# Mutations at an antibody interface with a DUF2789 domain-containing protein

The binding site on this DUF2789 domain-containing protein posed a problem of mixed chemistry. Carboxylates and amides lay beside aliphatic and aromatic side chains on its helices and loops, so an antibody Fv had to cover nonpolar surface while replacing the hydrogen bonds that polar groups would otherwise make with water. All structures and effects described here were predicted by computation, and none was tested experimentally.

Target sequence: MFEPQPTLELLFEQLGLDASEEAIDQFIKTHQLPADVALHQADFWTTGQRQFLESHWEKDDDWAIVVDELNQQLHVDSSPEV

Starting Fv: VH: EVQLVQSGAEVKKPGESLKISCKGSGYSLNFVRVGWVRQMPGKGLEWMGDIDPYRSKITYSEKFKVQVTISADKSISTAYLQWSSLKASDTAMYYCARFRPIKLSGRGYVMAYWGQGTLVTVSS VL: DIVMTQTPLSLSVTPGQPASISCRSSQSLVNSNGDTLLHWYLQKPGQSPQLLIYKASKRRSGVPDRFSGSGSGTDFTLKISRVEAEDVGVYYCSQSRQSPKTFGQGTKVEIK

Structure prediction before any mutation:
Amino acid sequence: MFEPQPTLELLFEQLGLDASEEAIDQFIKTHQLPADVALHQADFWTTGQRQFLESHWEKDDDWAIVVDELNQQLHVDSSPEV
Amino acid sequence: EVQLVQSGAEVKKPGESLKISCKGSGYSLNFVRVGWVRQMPGKGLEWMGDIDPYRSKITYSEKFKVQVTISADKSISTAYLQWSSLKASDTAMYYCARFRPIKLSGRGYVMAYWGQGTLVTVSS
Amino acid sequence: DIVMTQTPLSLSVTPGQPASISCRSSQSLVNSNGDTLLHWYLQKPGQSPQLLIYKASKRRSGVPDRFSGSGSGTDFTLKISRVEAEDVGVYYCSQSRQSPKTFGQGTKVEIK
């Protein structure tokens, strides 16, 4: 079965967030995380949002790629990593 | 389905320039780190360097940093590996690979998704 | 540079029998978070490398459970409990603990 690849916009919709390009950019700029704080453990998520992020990442399913992208973008200020 | 699509095989002469490409199929590479790996005929794998296009940060293996240029064009979501003057010893398969975090933090990455490879043959 | 040493370099296995590949690093692969940055790849004939195991022991999604990784610090093992025809190829261990990222020499696995 062919399903569309999830996108960052679709992820924001799944999380109940404003998914416009401008809103996503602003969210990323204002929610940067320290390097040792895991994406799903940030204090600004609801329990359901955390469960969605962690479970799909752990399953390495189609959403995991998009979760990886969000993780990297929320750690831009706190990385580099070797 | 995640795919990295590389440009096609190249046959070149020593002294010529070359730029090969790596593009994500169905997703953007602008926010993920991309590495380049060389495999000489009959040999193992060698990391050449990687690029974080969002930060515009490039890390090179010392072995390769004067031999190649790694770059990206964010407008078309494409990473590049480039030589200004090829040598016969550059004959090899070149892979791009997308890094994935080993956990959801800013620490620890692994090359999880690999392109199909670009065979570069340099001969007189 | 962290040197990765694989043994054996070649392995010929009867179908259905186990296989074991060792990898040793010249330095610890544990980072400041306590994660072990040792990974295993398989390159099947004519194909790109594919990630099998990351963090020494974690199977990537879709990798059969007959593959297992173990080890700590500097000594690591990949085991295949029952080798199948589709498992042939060259296995590489790799470290991403520090730059330059390095690979072992490869272990070629063949079916008798």

Antibody residues are marked VH or VL and numbered sequentially along each chain; unmarked residues belong to the target. Each design was compared with the parent sequence, the best one found up to that point.

## The CDR-H3 tip and the flanking CDR2 loops

Design 1 carried VH L104I in CDR-H3, and predicted binding was much weaker. The leucine had nestled among target L39, H40, W57, V67 and N71, with a main-chain hydrogen bond to L39. With isoleucine, the Fv could not be placed reliably. Because these side chains are isomers, shape was the likely cause: isoleucine branches next to the backbone, where it may crowd the loop.

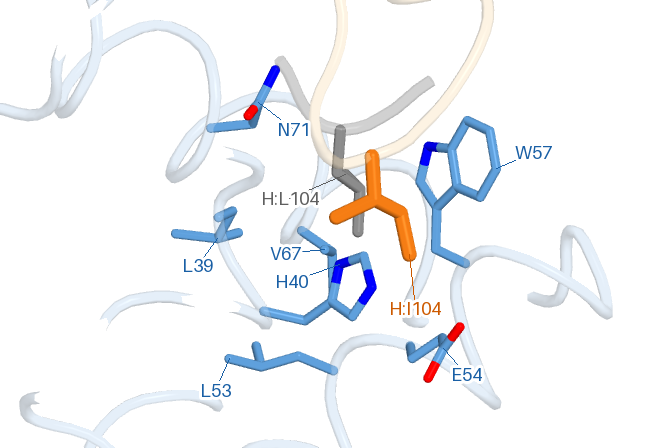
VH L104I is laid onto the parent pose near L39, H40, W57, V67 and N71, with the old side chain gray, the new one orange and target residues blue. These views use one predicted model apiece and draw its polar contacts as dashes; the discussion ignores those that don't recur across predictions.

Design 2 combined VH S105T in CDR-H3 with VL S61Y in CDR-L2, and predicted affinity rose sharply. The threonine kept the backbone hydrogen bond to target N71 and added packing against D36 and A38, plausibly through its extra methyl group. The tyrosine lay against K59, replacing serine's bond to the K59 backbone and its contact with D60. Elsewhere, VH D52 gained a hydrogen bond to Q72. Both mutations entered the parent sequence, their separate contributions unresolved.

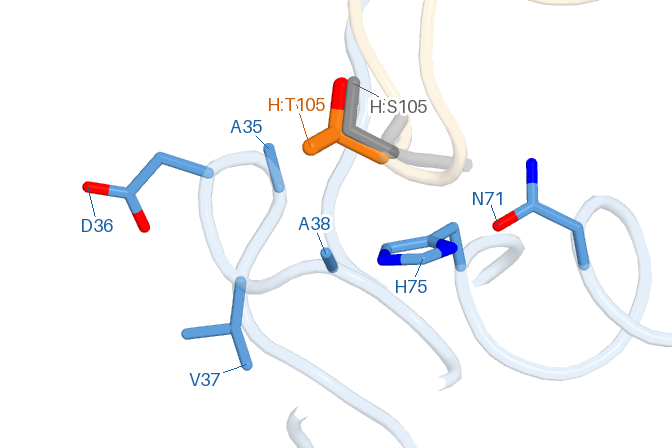
VH S105T is shown with target D36, A38 and N71.

In design 3, VH Y54E in CDR-H2 and the reversion VL Y61S were strongly disfavored by the calculation. The serine recovered its contacts with target K59 and D60, while the glutamate lost tyrosine's packing against V76 and only grazed Q72. The loss of either ring, or the added negative charge near an acidic target, could have been responsible.

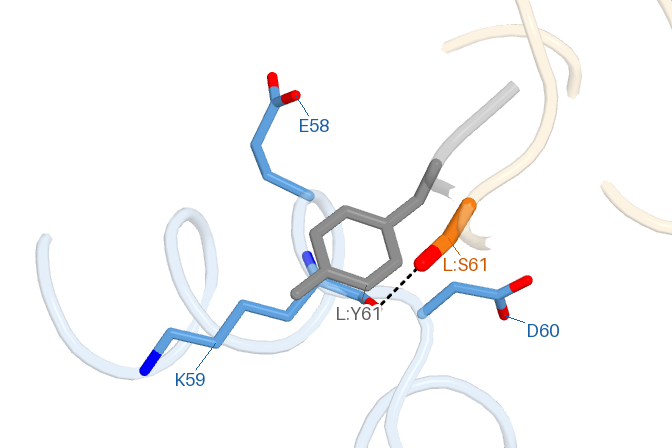
VL Y61S is shown beside target E58, K59 and D60.

VH L104D, in design 4, was predicted to be severely damaging. No dependable pose emerged to compare with the parent's. A carboxylate is costly to strip of water and probably could not replace leucine against the nonpolar surfaces of target L39, W57 and V67.

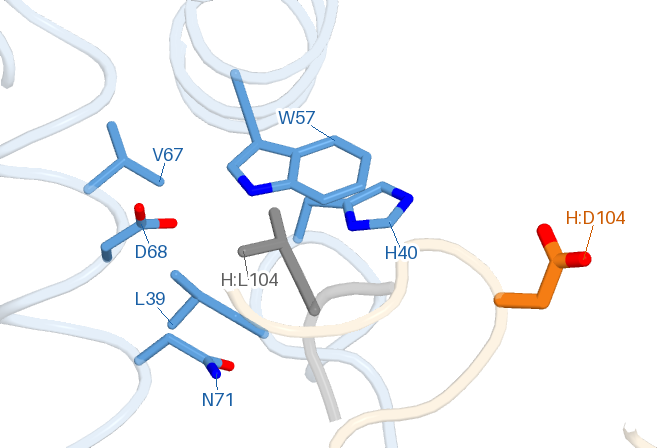
VH L104D is overlaid on the parent pose among target L39, W57, V67 and D68.

## CDR-H3 and its neighbors along the target helices

Design 5 introduced VH R33N, D52L and P101S, one in each heavy-chain CDR, and predicted binding was stronger. VH S101 made a backbone hydrogen bond to target D68, where proline, which lacks an amide hydrogen, had only packed. VH N33 rested against V82, whereas arginine had skimmed Q72 and E81, and VH L52 gave up aspartate's bond to Q72. All three mutations were carried forward, although none could be credited alone.

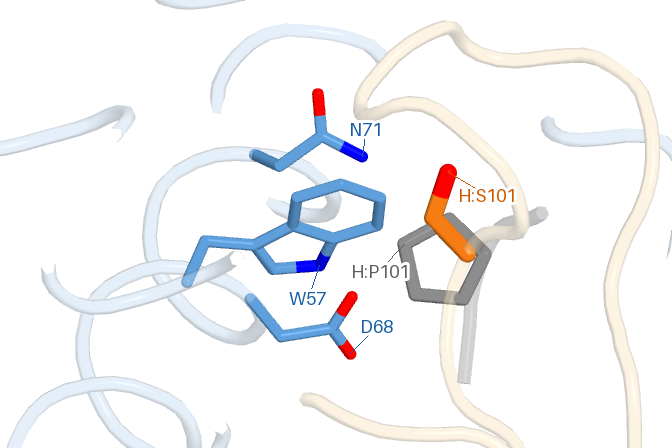
VH P101S is shown with target W57, D68 and N71.

With VH G26R in CDR-H1 and VH T105S and G106Y in CDR-H3, predicted affinity fell steeply in design 6. The arginine reached target Q5, and the tyrosine met H75, S79 and P80. However, glycine's main-chain bonds to A35 and E81 disappeared, as did threonine's packing and its bond to N71. The new side-chain contacts apparently could not compensate for a less closely fitted loop backbone.

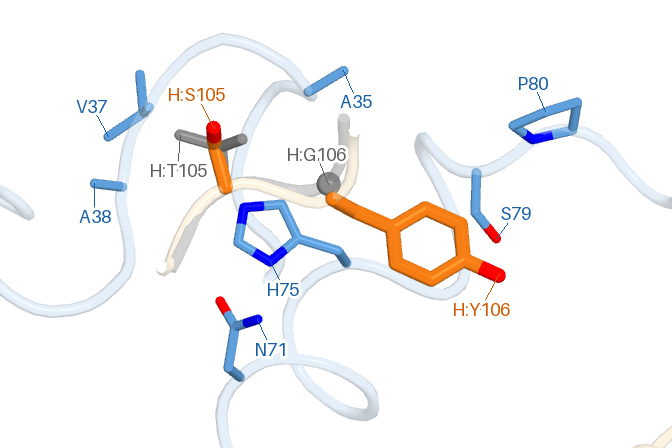
VH G106Y and T105S appear near target A35, N71, H75, S79 and P80.

Design 7, VH L104V, had a far lower predicted affinity. The leucine had engaged target H40, W57, V67 and N71, but valine left the complex without a trustworthy pose. Valine is shorter and shares isoleucine's early branch, again suggesting that hydrophobicity alone was insufficient here.

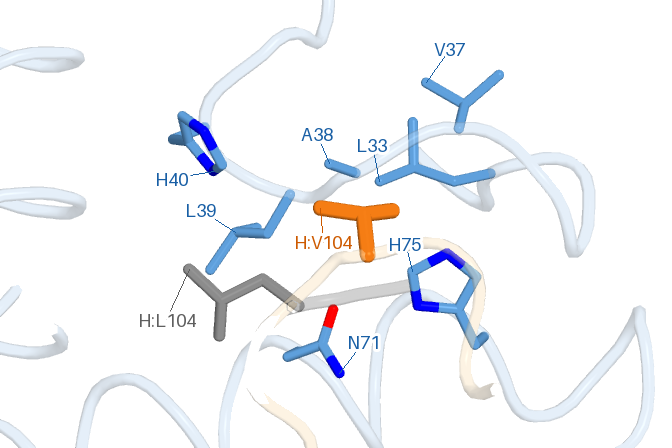
VH L104V is superimposed on the parent pose beside target L39, H40 and N71.

VH N33W, P53I and S101P were predicted to be tolerated in design 8, which roughly matched the parent sequence and did not replace it. The tryptophan maintained contact with target V82, and VH position 53 in CDR-H2 still had no stable partner. At VH position 101, proline exchanged the backbone bond to D68 for packing. New contacts from VH L52 and VH Y54 to Q72 may have offset that loss.

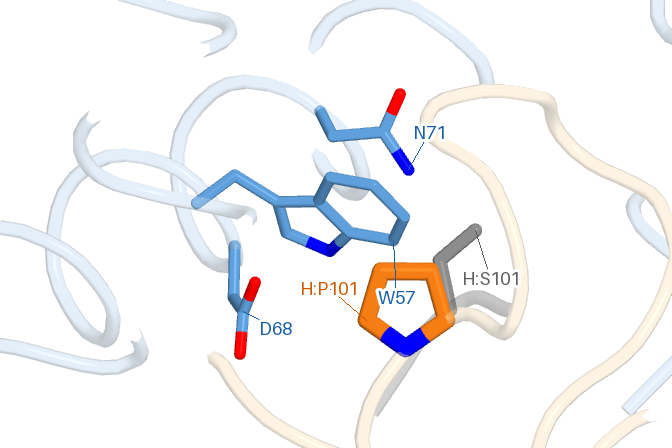
VH S101P is drawn with target W57, D68 and N71.

Design 9 carried only VH Y27F in CDR-H1, and predicted binding weakened. Either ring lay against target I65, but phenylalanine could not reproduce tyrosine's hydrogen bonds to Q5 and D62. The backbone bond from VH E1 to D62 also vanished. The hydroxyl therefore appeared to help secure this edge of the interface.

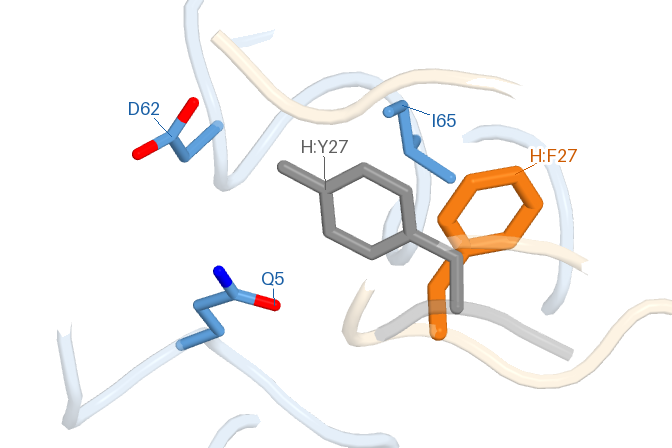
VH Y27F is shown with target Q5, D62 and I65.

## CDR-H3 and the surrounding VH and VL contacts

Design 10 joined VH T105I to VL N33S in CDR-L1 and VL Y54N in the framework, a combination that the calculation heavily disfavored. The isoleucine retained contact with target A38 but lost D36, V37 and the backbone bond to N71. The VL mutations removed a hydrogen bond to D36 and a glancing contact with W57. The pose shifted, perhaps because both chains had loosened their hold around D36.

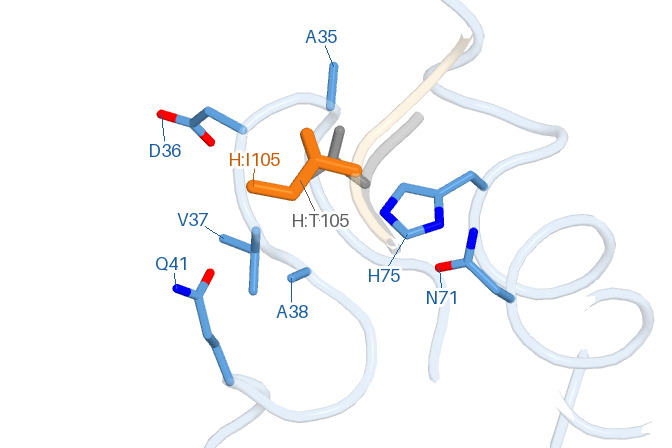
VH T105I appears beside target D36, V37, A38 and N71.

For design 11, with VH R98H, S101N and L104M in CDR-H3, predicted affinity was much lower. The histidine stayed against target I65 but lacked arginine's bond to that backbone and its salt bridge to D68. The asparagine made backbone bonds to W57 and D68. The methionine kept the L39 bond and reached L53, at the expense of V67 and N71. Lost charge pairing and altered packing were both plausible causes.

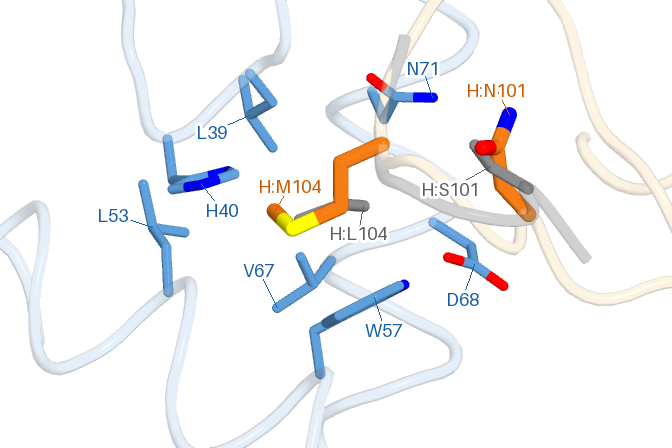
VH L104M and S101N are shown with target L39, L53, W57, V67, D68 and N71.

In design 12, VH V32D in CDR-H1 was predicted to be highly damaging. The valine had rested against target Q72, and the mutant yielded no reliable binding geometry. A carboxylate here may have been both poorly solvated and repelled by nearby D68 and E69.

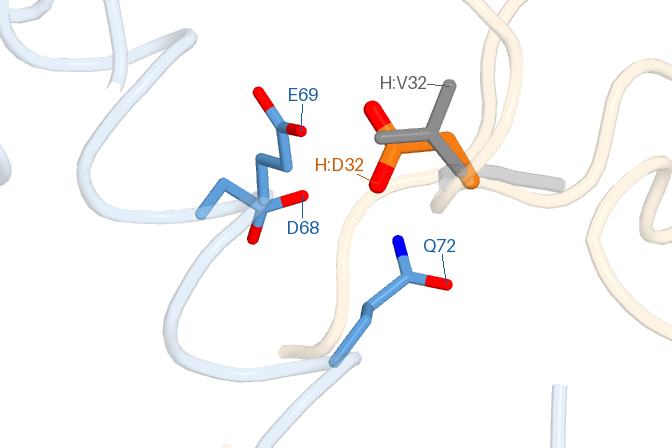
VH V32D is laid onto the parent pose near target D68, E69 and Q72.

Design 13 combined VH N33I, VH R55N and VL K101F, and predicted affinity fell. The isoleucine traded contact with target V82 for a backbone bond to Q72, while the shorter asparagine in CDR-H2 scarcely reached V76. In CDR-L3, phenylalanine still touched V82 but lost lysine's bond to its backbone. Removing two positive charges may also have reduced attraction to the acidic target.

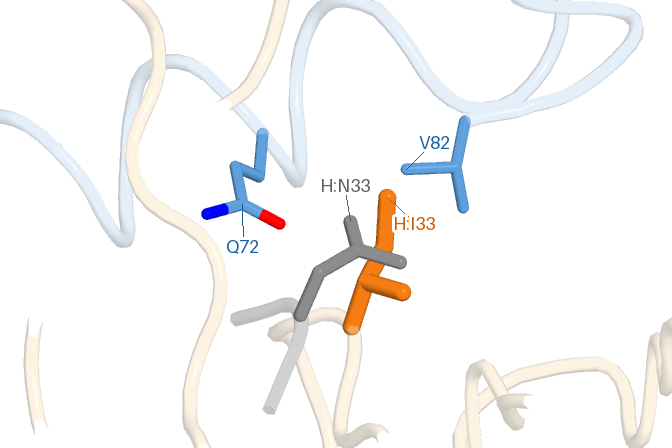
VH N33I is shown with target Q72 and V82.

VH L104F with VL N33P gave weaker predicted binding in design 14. The phenylalanine preserved the main-chain bond to target L39 and extended to A38, L53 and E54, but no longer lay against N71. The proline lost asparagine's hydrogen bond to D36. The pocket thus seemed able to admit a ring, although the cost could not be assigned to either mutation.

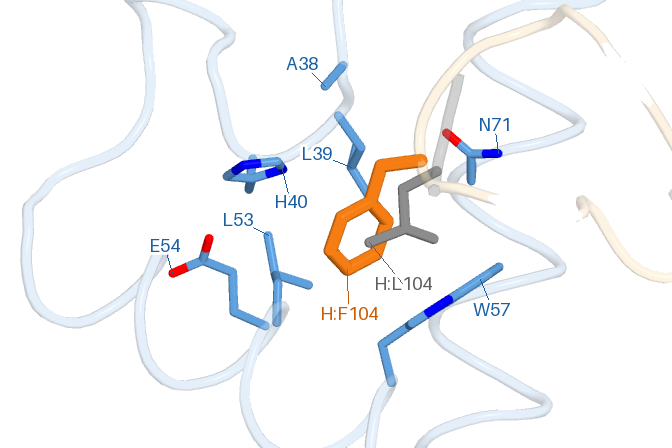
VH L104F is drawn among target A38, L39, H40, L53, E54 and W57.

## Heavy-chain loops facing the target's C-terminal region

Design 15 paired VH F31Y in CDR-H1 with VH G106R, and predicted affinity dropped sharply. The tyrosine kept phenylalanine's contacts with target E69 and Q73. The arginine retained the main-chain bond to A35 and met H75, but the bond to E81 was lost, along with packing from VH N33 and VH F99 against V82. As in design 6, a bulky replacement for glycine may have disturbed the fit, although neither design isolated it.

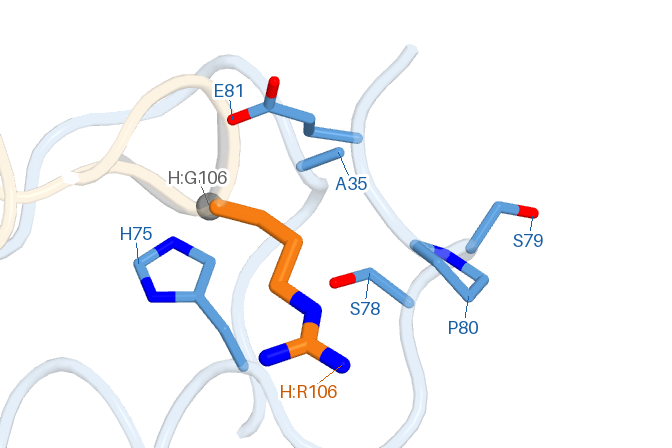
VH G106R is shown near target A35, H75 and E81.

The reversion VH N33R, design 16, was predicted to be advantageous and became the parent sequence. Asparagine's contact with target V82 gave way to a backbone bond to Q72. VH F31 gained contact with L8 and a backbone bond to Q73, and VH L52 reached V76. Isoleucine had made the Q72 bond too, so the benefit more likely reflected positive charge or adjustments in neighboring residues.

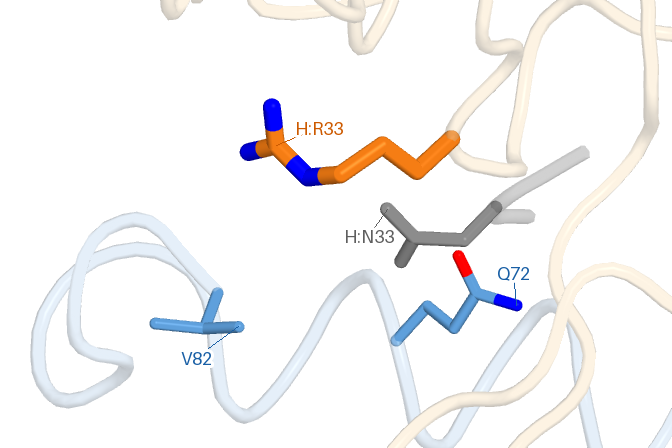
VH N33R appears with target Q72 and V82.

Design 17, containing VH R33W, Y54E and S101P, was disfavored by the calculation. The tryptophan lay against target P80, E81 and V82 but lost the Q72 bond. The glutamate abandoned tyrosine's contacts with D25 and Q73, possibly through repulsion from D25, and proline removed the hydrogen bonds to D68 and N71. The same tryptophan and proline had been tolerated in design 8, but that design kept VH Y54 and had no VH R33 to lose.

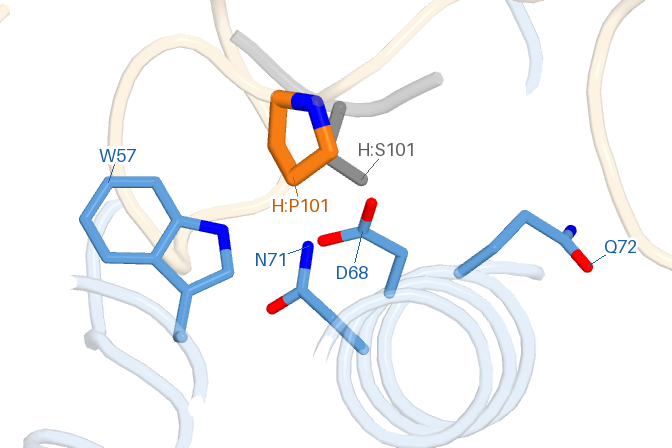
VH S101P is shown beside target W57, D68, N71 and Q72.

## The assembled interface

Design 16 was the best overall, with a confidently modelled interface and much stronger predicted binding than the starting Fv. It retained VH D52L, VH P101S, VH S105T and VL S61Y.

Final Fv: VH: EVQLVQSGAEVKKPGESLKISCKGSGYSLNFVRVGWVRQMPGKGLEWMGDILPYRSKITYSEKFKVQVTISADKSISTAYLQWSSLKASDTAMYYCARFRSIKLTGRGYVMAYWGQGTLVTVSS VL: DIVMTQTPLSLSVTPGQPASISCRSSQSLVNSNGDTLLHWYLQKPGQSPQLLIYKASKRRYGVPDRFSGSGSGTDFTLKISRVEAEDVGVYYCSQSRQSPKTFGQGTKVEIK

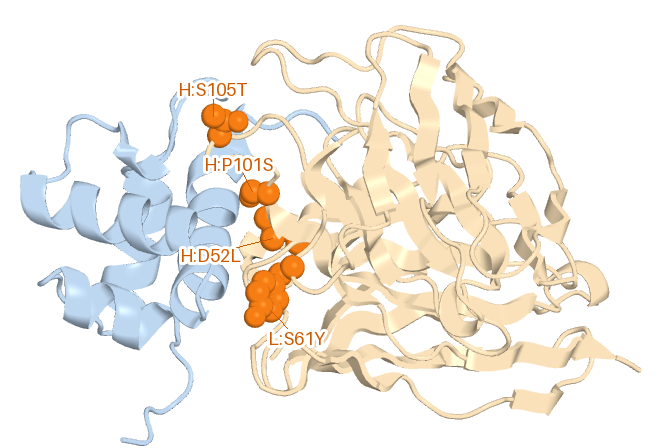
The final complex is shown with the target pale blue, the Fv pale orange and side chains that differ from the start as orange spheres.

The predictions favored a closely fitted CDR-H3 tip: leucine at VH 104 among target L39, H40, W57, V67 and N71, threonine at VH 105 against A38, and glycine at VH 106, all making backbone hydrogen bonds. Around it, VH R55, VH R98, VH R100 and VH R107 paired with target D77, D68, D60 and D36, respectively. In CDR-H1, single mutations supported tyrosine at VH 27, valine at VH 32 and arginine at VH 33. Support for VH L52, VH Y54, VH S101, VH T105, VH G106 and VL Y61 came only from combined mutations and was less certain.

The clearest changes to avoid, by prediction, were β-branched side chains at VH 104 and aspartate at VH 32 or VH 104. Designs with bulky residues at VH 106 or glutamate at VH 54 were also disfavored. Overall, the calculations preferred precise nonpolar shape in the pocket, surrounded by hydrogen-bond donors and positive charges facing the target's acidic groups.